Target, the bacterial antitoxin RelB: MAVTFTVRYHSKVVADDIPALSPTWKERVRGAVESKLTLTPENYGKPLRQSLHGYRKLRVGDYRVVFRIERETVYVLAILHRSVVYKKAEERVKGKTF

Starting antibody Fv: VH: QVQLLQGGAGLLKPSETLSLTCAVYGGSVSDFEFSWIRQPPGKGLEWIGEIEVGEEPTYNPSLESRISISVDTSKNQVFLRVRFVTAADTAVYFCSGLLLGITSNEYFVIWGQGTMVTVSS VL: DIVMTQSPLSLPVTPGEPASISCRSSQSLKLSGGDNFVVWYLQKPGQAPHLLIYLASDRSSGVPGRFSGSGSGTDFTLKISRVEVEDVGVYYCMQSLRSPYTFGQGTKLEIK

The site is rich in basic residues. It spans strands (Lys57, Arg59, Arg64, His81), loops (Lys46, Arg49, Arg82, Val84) and helical residues (Tyr86, Lys88, Glu90). Antibody residues carry H: or L: for the heavy or light chain, target residues have no prefix, and numbering is sequential along each chain. Each step mutates the baseline, the best design so far. All structures and outcomes here are model predictions, untested by experiment.

Problem 1. What does H:L100V + H:T103G do in CDR-H3?

Solution. Predicted affinity rises sharply, making this the baseline. H:Val100 keeps leucine's packing on Tyr86. H:Thr103 only grazed Glu90, whereas glycine lies lightly against Ser51, Leu52, Tyr86, Lys87 and Glu90. H:Gly101 gains a backbone-to-backbone hydrogen bond with Arg49, while H:Ser104 loses its bonds to Glu90. Smaller side chains may let the loop settle closer.

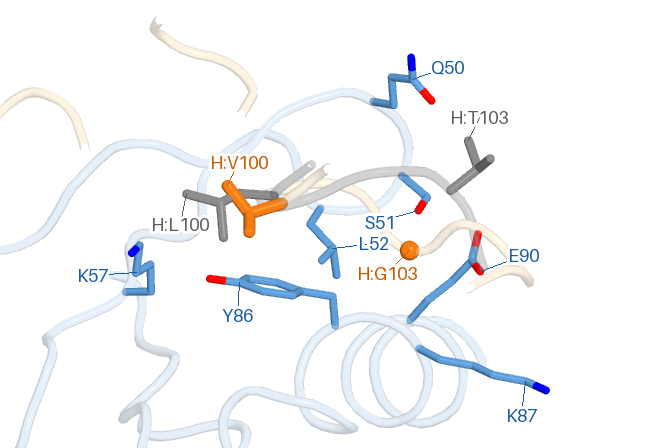
H:L100V + H:T103G near Leu52, Tyr86 and Glu90, with old side chains gray, new ones orange and target residues blue. These views use one predicted model apiece and draw its polar contacts as dashes; the text follows the consensus of the predictions, so the two can differ.

Problem 2. How does H:S104A + H:Y107N + L:L55V fare?

Solution. It is predicted to bind worse. H:Ala104 brushes Lys87 and Glu90 as serine did, but H:Asn107 loses tyrosine's faint touch on Ser83. In CDR-L2, the shorter L:Val55 gives up leucine's packing on Val84, a plausible cost.

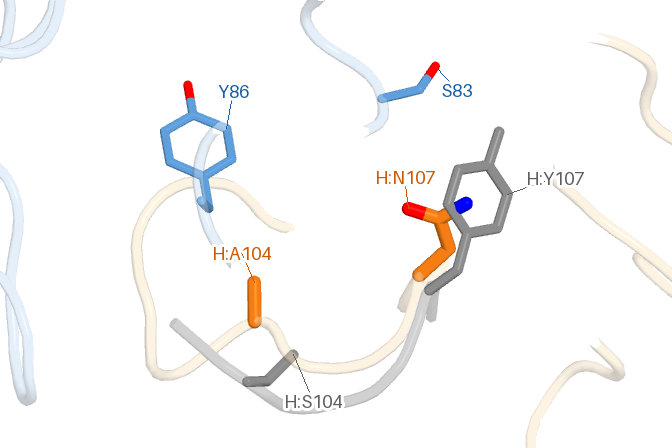
H:S104A + H:Y107N with Ser83 and Tyr86.

Problem 3. What follows from H:N105R + L:L31S?

Solution. Predicted affinity falls. H:Asn105 grazed Lys87, while arginine brings a positive charge near Lys94. In CDR-L1, serine forfeits leucine's packing on His81. Repulsion or lost packing could each be responsible.

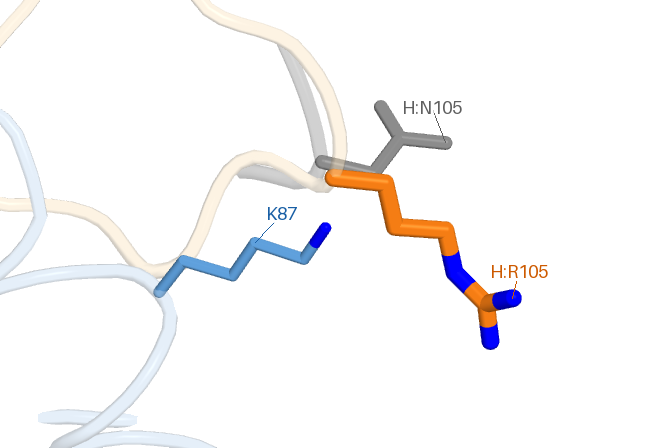
H:N105R with Lys87.

Problem 4. Does H:G103N + L:S32G help or hurt?

Solution. The result is a predicted loss. H:Asn103 adds packing on Ser51 and Glu90 and a hydrogen bond to Glu90, but L:Gly32 loses serine's packing and hydrogen bond at Ala20. The new contacts may not repay that loss, or position 103 may prefer glycine.

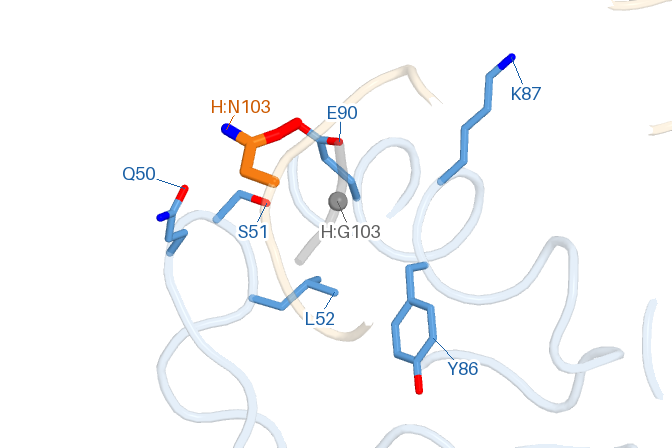
H:G103N with Ser51, Leu52 and Glu90.

Problem 5. What happens with H:E33Q + L:S96A + L:S99T?

Solution. Predicted affinity falls steeply, and no reliable binding pose emerges. In the baseline, H:Glu33 of CDR-H1 forms salt bridges with Arg64 and Arg82, while the two CDR-L3 serines only skim the target. Neutral glutamine cannot form those bridges, making it the likeliest cause.

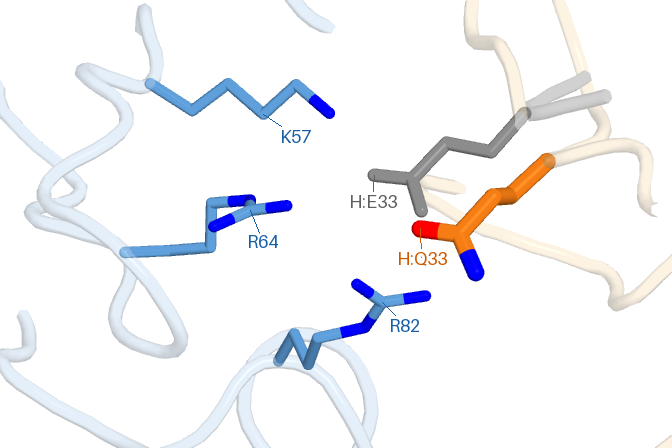
H:E33Q with Arg64 and Arg82.

Problem 6. What is the effect of H:G101S + H:G103A + L:S99A?

Solution. This brings a large predicted loss. H:Ser101 keeps the backbone bond with Arg49, H:Ala103 now packs on Leu52 and Glu90, and L:Ala99 still grazes Asp62. These contacts do not explain the drop; perhaps the loop needs backbone angles that suit glycine.

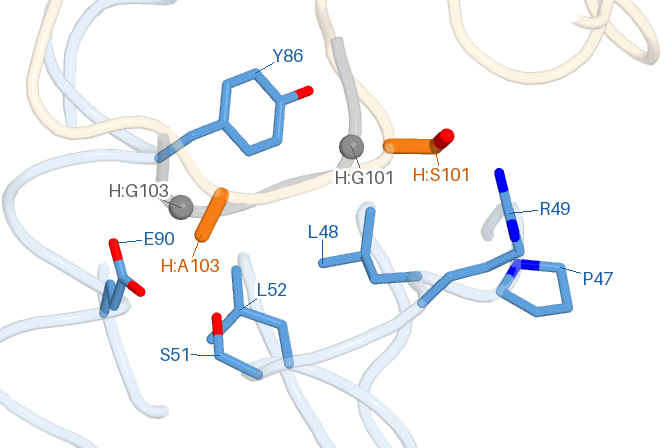
H:G101S + H:G103A with Arg49, Leu52 and Glu90.

Problem 7. How does H:G103D + L:S99F compare with the baseline?

Solution. It is predicted to bind far worse, with no trustworthy pose. Aspartate could repel Glu90, which H:Gly103 lay beside, and phenylalanine could crowd Asp62, which L:Ser99 brushed.

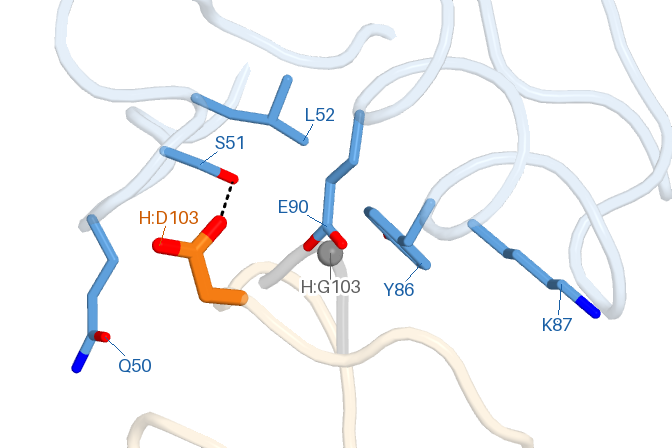
H:G103D with Ser51, Tyr86 and Glu90.

Problem 8. What does H:V100L + H:S104T + H:Y107L do?

Solution. Predicted affinity drops. H:Thr104 gains a backbone hydrogen bond to Glu90, and H:Leu107 grazes Ser83 as tyrosine did. However, H:Leu100 only skims Tyr86, where valine packed, and the bond between H:Gly101 and Arg49 disappears. This partly reverses step 1, suggesting that the Arg49 bond matters more than one to Glu90.

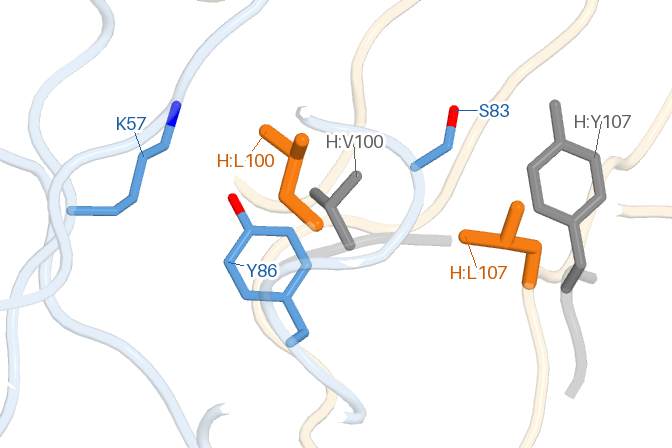
H:V100L + H:Y107L with Lys57, Ser83 and Tyr86.

Problem 9. What about H:L98R alone, in CDR-H3?

Solution. Predicted affinity rises, and this becomes the baseline. Leucine hardly reached Arg82; arginine puts a like charge beside it, and H:Glu52 stops packing on Lys46. The gain belongs to this mutation, although these contacts do not account for it.

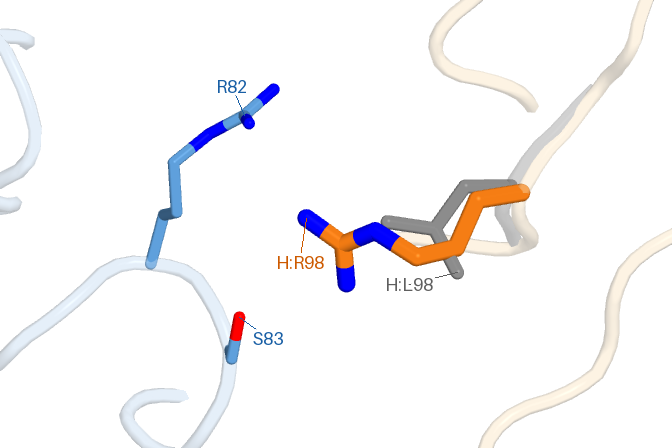
H:L98R with Arg82 and Ser83.

Problem 10. How does H:T58D + H:Y107I + L:D35Y fare?

Solution. It gives a predicted loss. In CDR-H2, H:Asp58 loses threonine's hydrogen bond to Arg59, while H:Ile107 still grazes Ser83. In CDR-L1, L:Tyr35 trades aspartate's salt bridge with Lys88 for packing on Val84. H:Val100 also loses a backbone bond to Arg49, so several causes are possible.

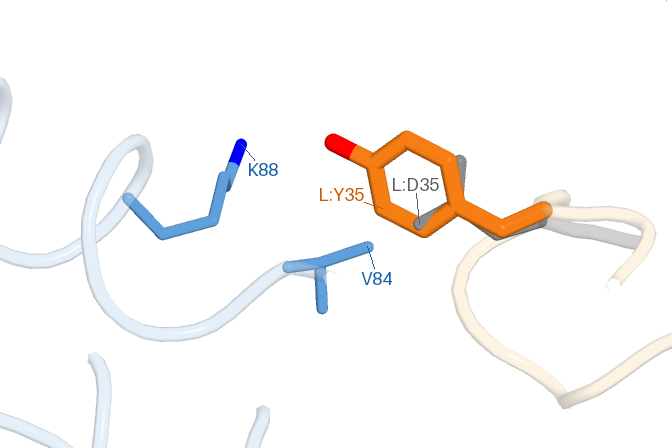
L:D35Y with Val84 and Lys88.

Problem 11. What follows from H:E33W + H:G103L?

Solution. Predicted affinity plunges, and the pose becomes uncertain. Tryptophan removes the charge that paired with Arg64 and Arg82, and leucine adds bulk where glycine lay against the target. Steps 4 to 7 cast suspicion on both.

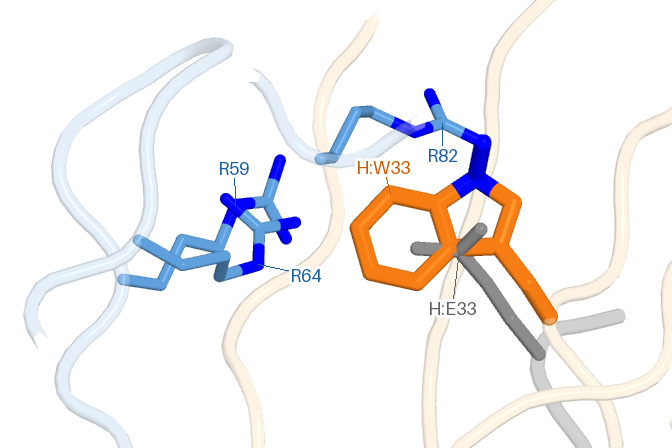
H:E33W with Arg59, Arg64 and Arg82.

Problem 12. What is the effect of H:S30W + H:E50Y?

Solution. Predicted affinity is about unchanged, and the baseline stays. H:Trp30 keeps serine's backbone bond to Lys46 and adds packing there. H:Tyr50 exchanges salt bridges with Arg59 and Arg82 for a hydrogen bond to Arg64. Gains and losses may cancel, or H:Glu50 may simply be dispensable.

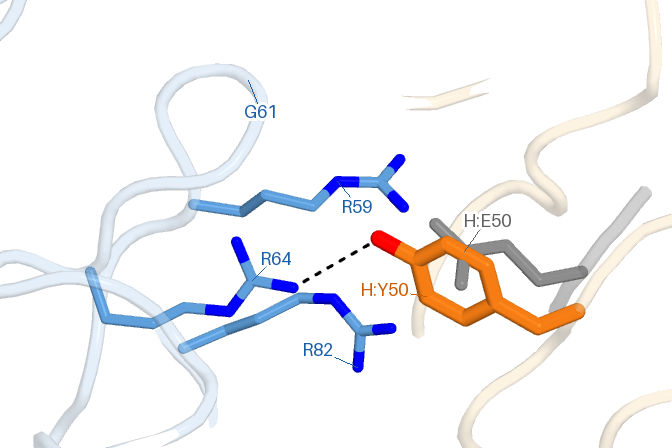
H:E50Y with Arg59, Arg64 and Arg82.

Problem 13. What happens with L:S32H + L:D35Y + L:S99T?

Solution. The design is predicted to bind better and becomes the baseline. Where serine packed on Ala20, L:His32 packs on Tyr63, Leu80 and His81 and hydrogen-bonds to the His81 backbone. L:Leu31 also reaches Tyr63. L:Tyr35 again swaps Lys88 for Val84, L:Thr99 makes only light contact, and L:Tyr101 loses its Asp62 bond and Arg82 packing. Histidine's broader fit is an attractive explanation, but it is not tested alone.

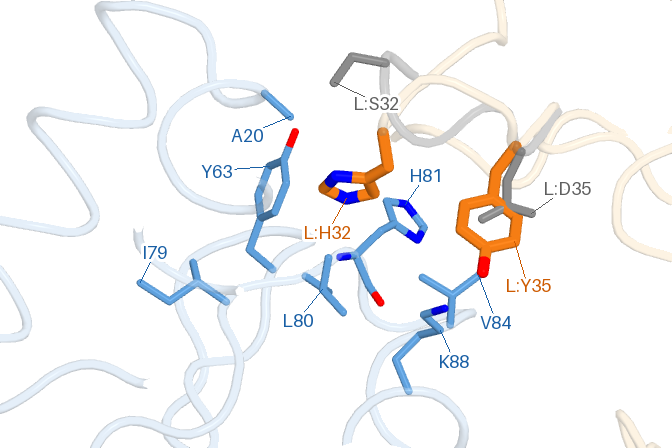
L:S32H + L:D35Y with Tyr63, Leu80, His81, Val84 and Lys88.

Problem 14. Does H:N105G + L:S96D help or hurt?

Solution. Predicted affinity falls. H:Gly105 grazes Lys87 as asparagine did. L:Asp96 keeps serine's backbone bond to His81 and adds a hydrogen bond to Ser83, and L:Tyr101 regains its contacts, but H:Glu56 loses a backbone bond to Arg59. Stripping water from the aspartate may cost more than its new bond returns.

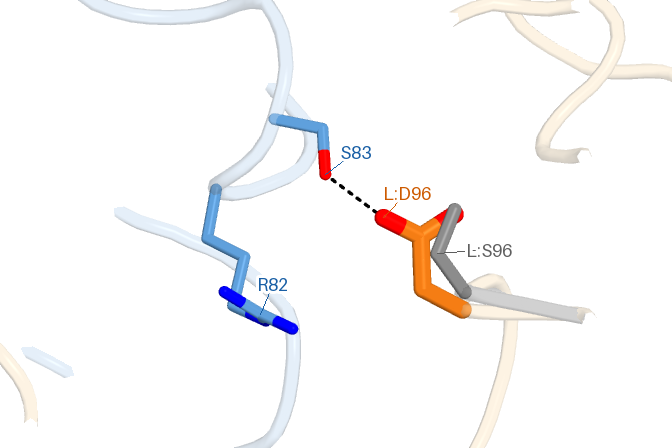
L:S96D with Arg82 and Ser83.

Problem 15. What does H:G101L + L:S96D do?

Solution. The predicted loss is large. L:Asp96 behaves as before, but H:Leu101 merely brushes Arg49, losing glycine's backbone bond. H:Val100 loses its bond to Arg49 too, H:Asp31 its packing there, and H:Arg98 a hydrogen bond to the Arg82 backbone. Leucine probably unseats CDR-H3.

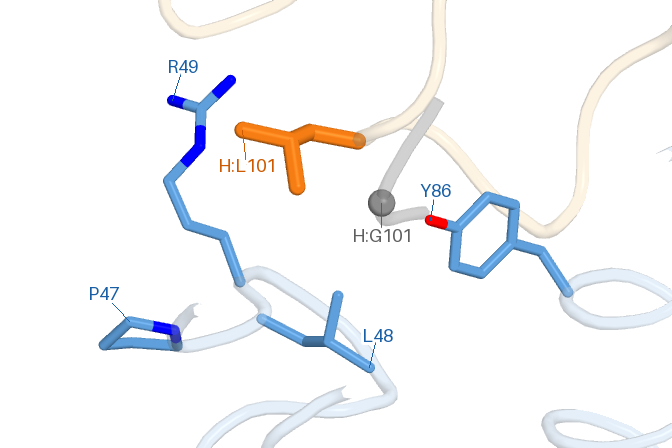
H:G101L with Leu48, Arg49 and Tyr86.

Problem 16. How does H:T58D + L:V38L + L:S96D fare?

Solution. It is predicted to bind worse. H:Asp58 turns a faint contact with Arg59 into a salt bridge, position L:38 stays clear of the target, and L:Asp96 again bonds to Ser83. The contacts alone do not explain the loss, though L:S96D accompanies a decline every time it appears.

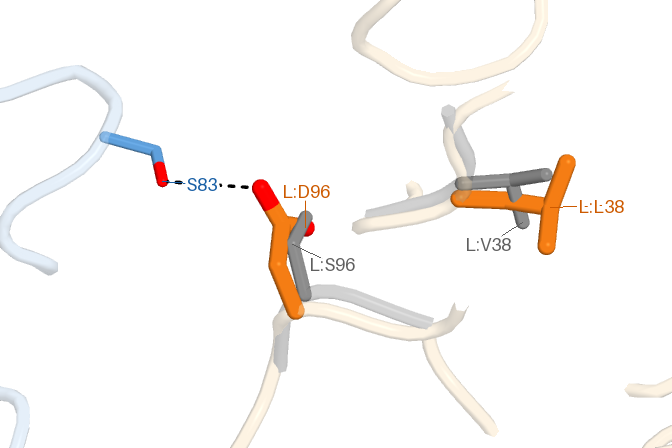
L:V38L + L:S96D with Ser83.

The best design comes from step 13. It carries H:L98R + H:L100V + H:T103G + L:S32H + L:D35Y + L:S99T and is predicted to bind far better than the start, with a confidently modelled interface.

Final sequence: VH: QVQLLQGGAGLLKPSETLSLTCAVYGGSVSDFEFSWIRQPPGKGLEWIGEIEVGEEPTYNPSLESRISISVDTSKNQVFLRVRFVTAADTAVYFCSGRLVGIGSNEYFVIWGQGTMVTVSS VL: DIVMTQSPLSLPVTPGEPASISCRSSQSLKLHGGYNFVVWYLQKPGQAPHLLIYLASDRSSGVPGRFSGSGSGTDFTLKISRVEVEDVGVYYCMQSLRTPYTFGQGTKLEIK

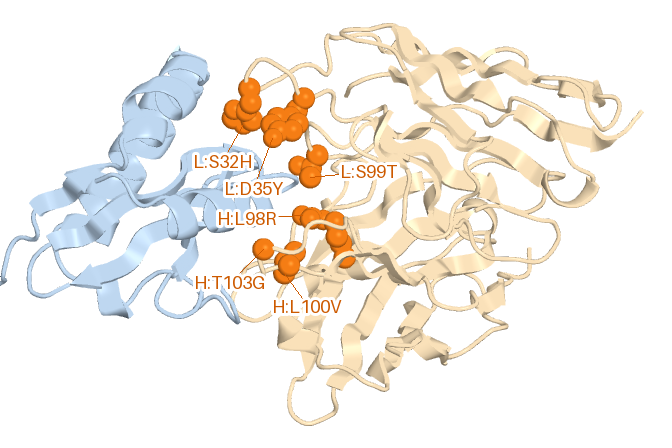
The final complex, with the target pale blue, the antibody pale orange and side chains that differ from the start as orange spheres.

Against RelB, the predictions favor acidic heavy-chain residues facing the basic patch: H:Glu33 at Arg64 and Arg82 above all, alongside H:Asp31 at Arg49 and H:Glu52 at Lys46 and Lys57. They favor a compact CDR-H3, with H:Val100 on Tyr86 and glycines at H:101 and H:103, so that its backbone can bond with Arg49. H:Arg98 helps despite its charge, possibly by reaching the Arg82 backbone.

On the light chain, they favor rings and hydrophobic side chains: L:Leu31 and L:His32 at Tyr63 and His81, and L:Tyr35, L:Phe37 and L:Leu55 around Val84.

Designs fare worse when they replace H:Glu33 or either glycine, shrink L:Leu31 or L:Leu55, or put aspartate at H:58 or L:96, although each of these changes comes with other mutations. An extra hydrogen bond or salt bridge does not ensure a predicted gain.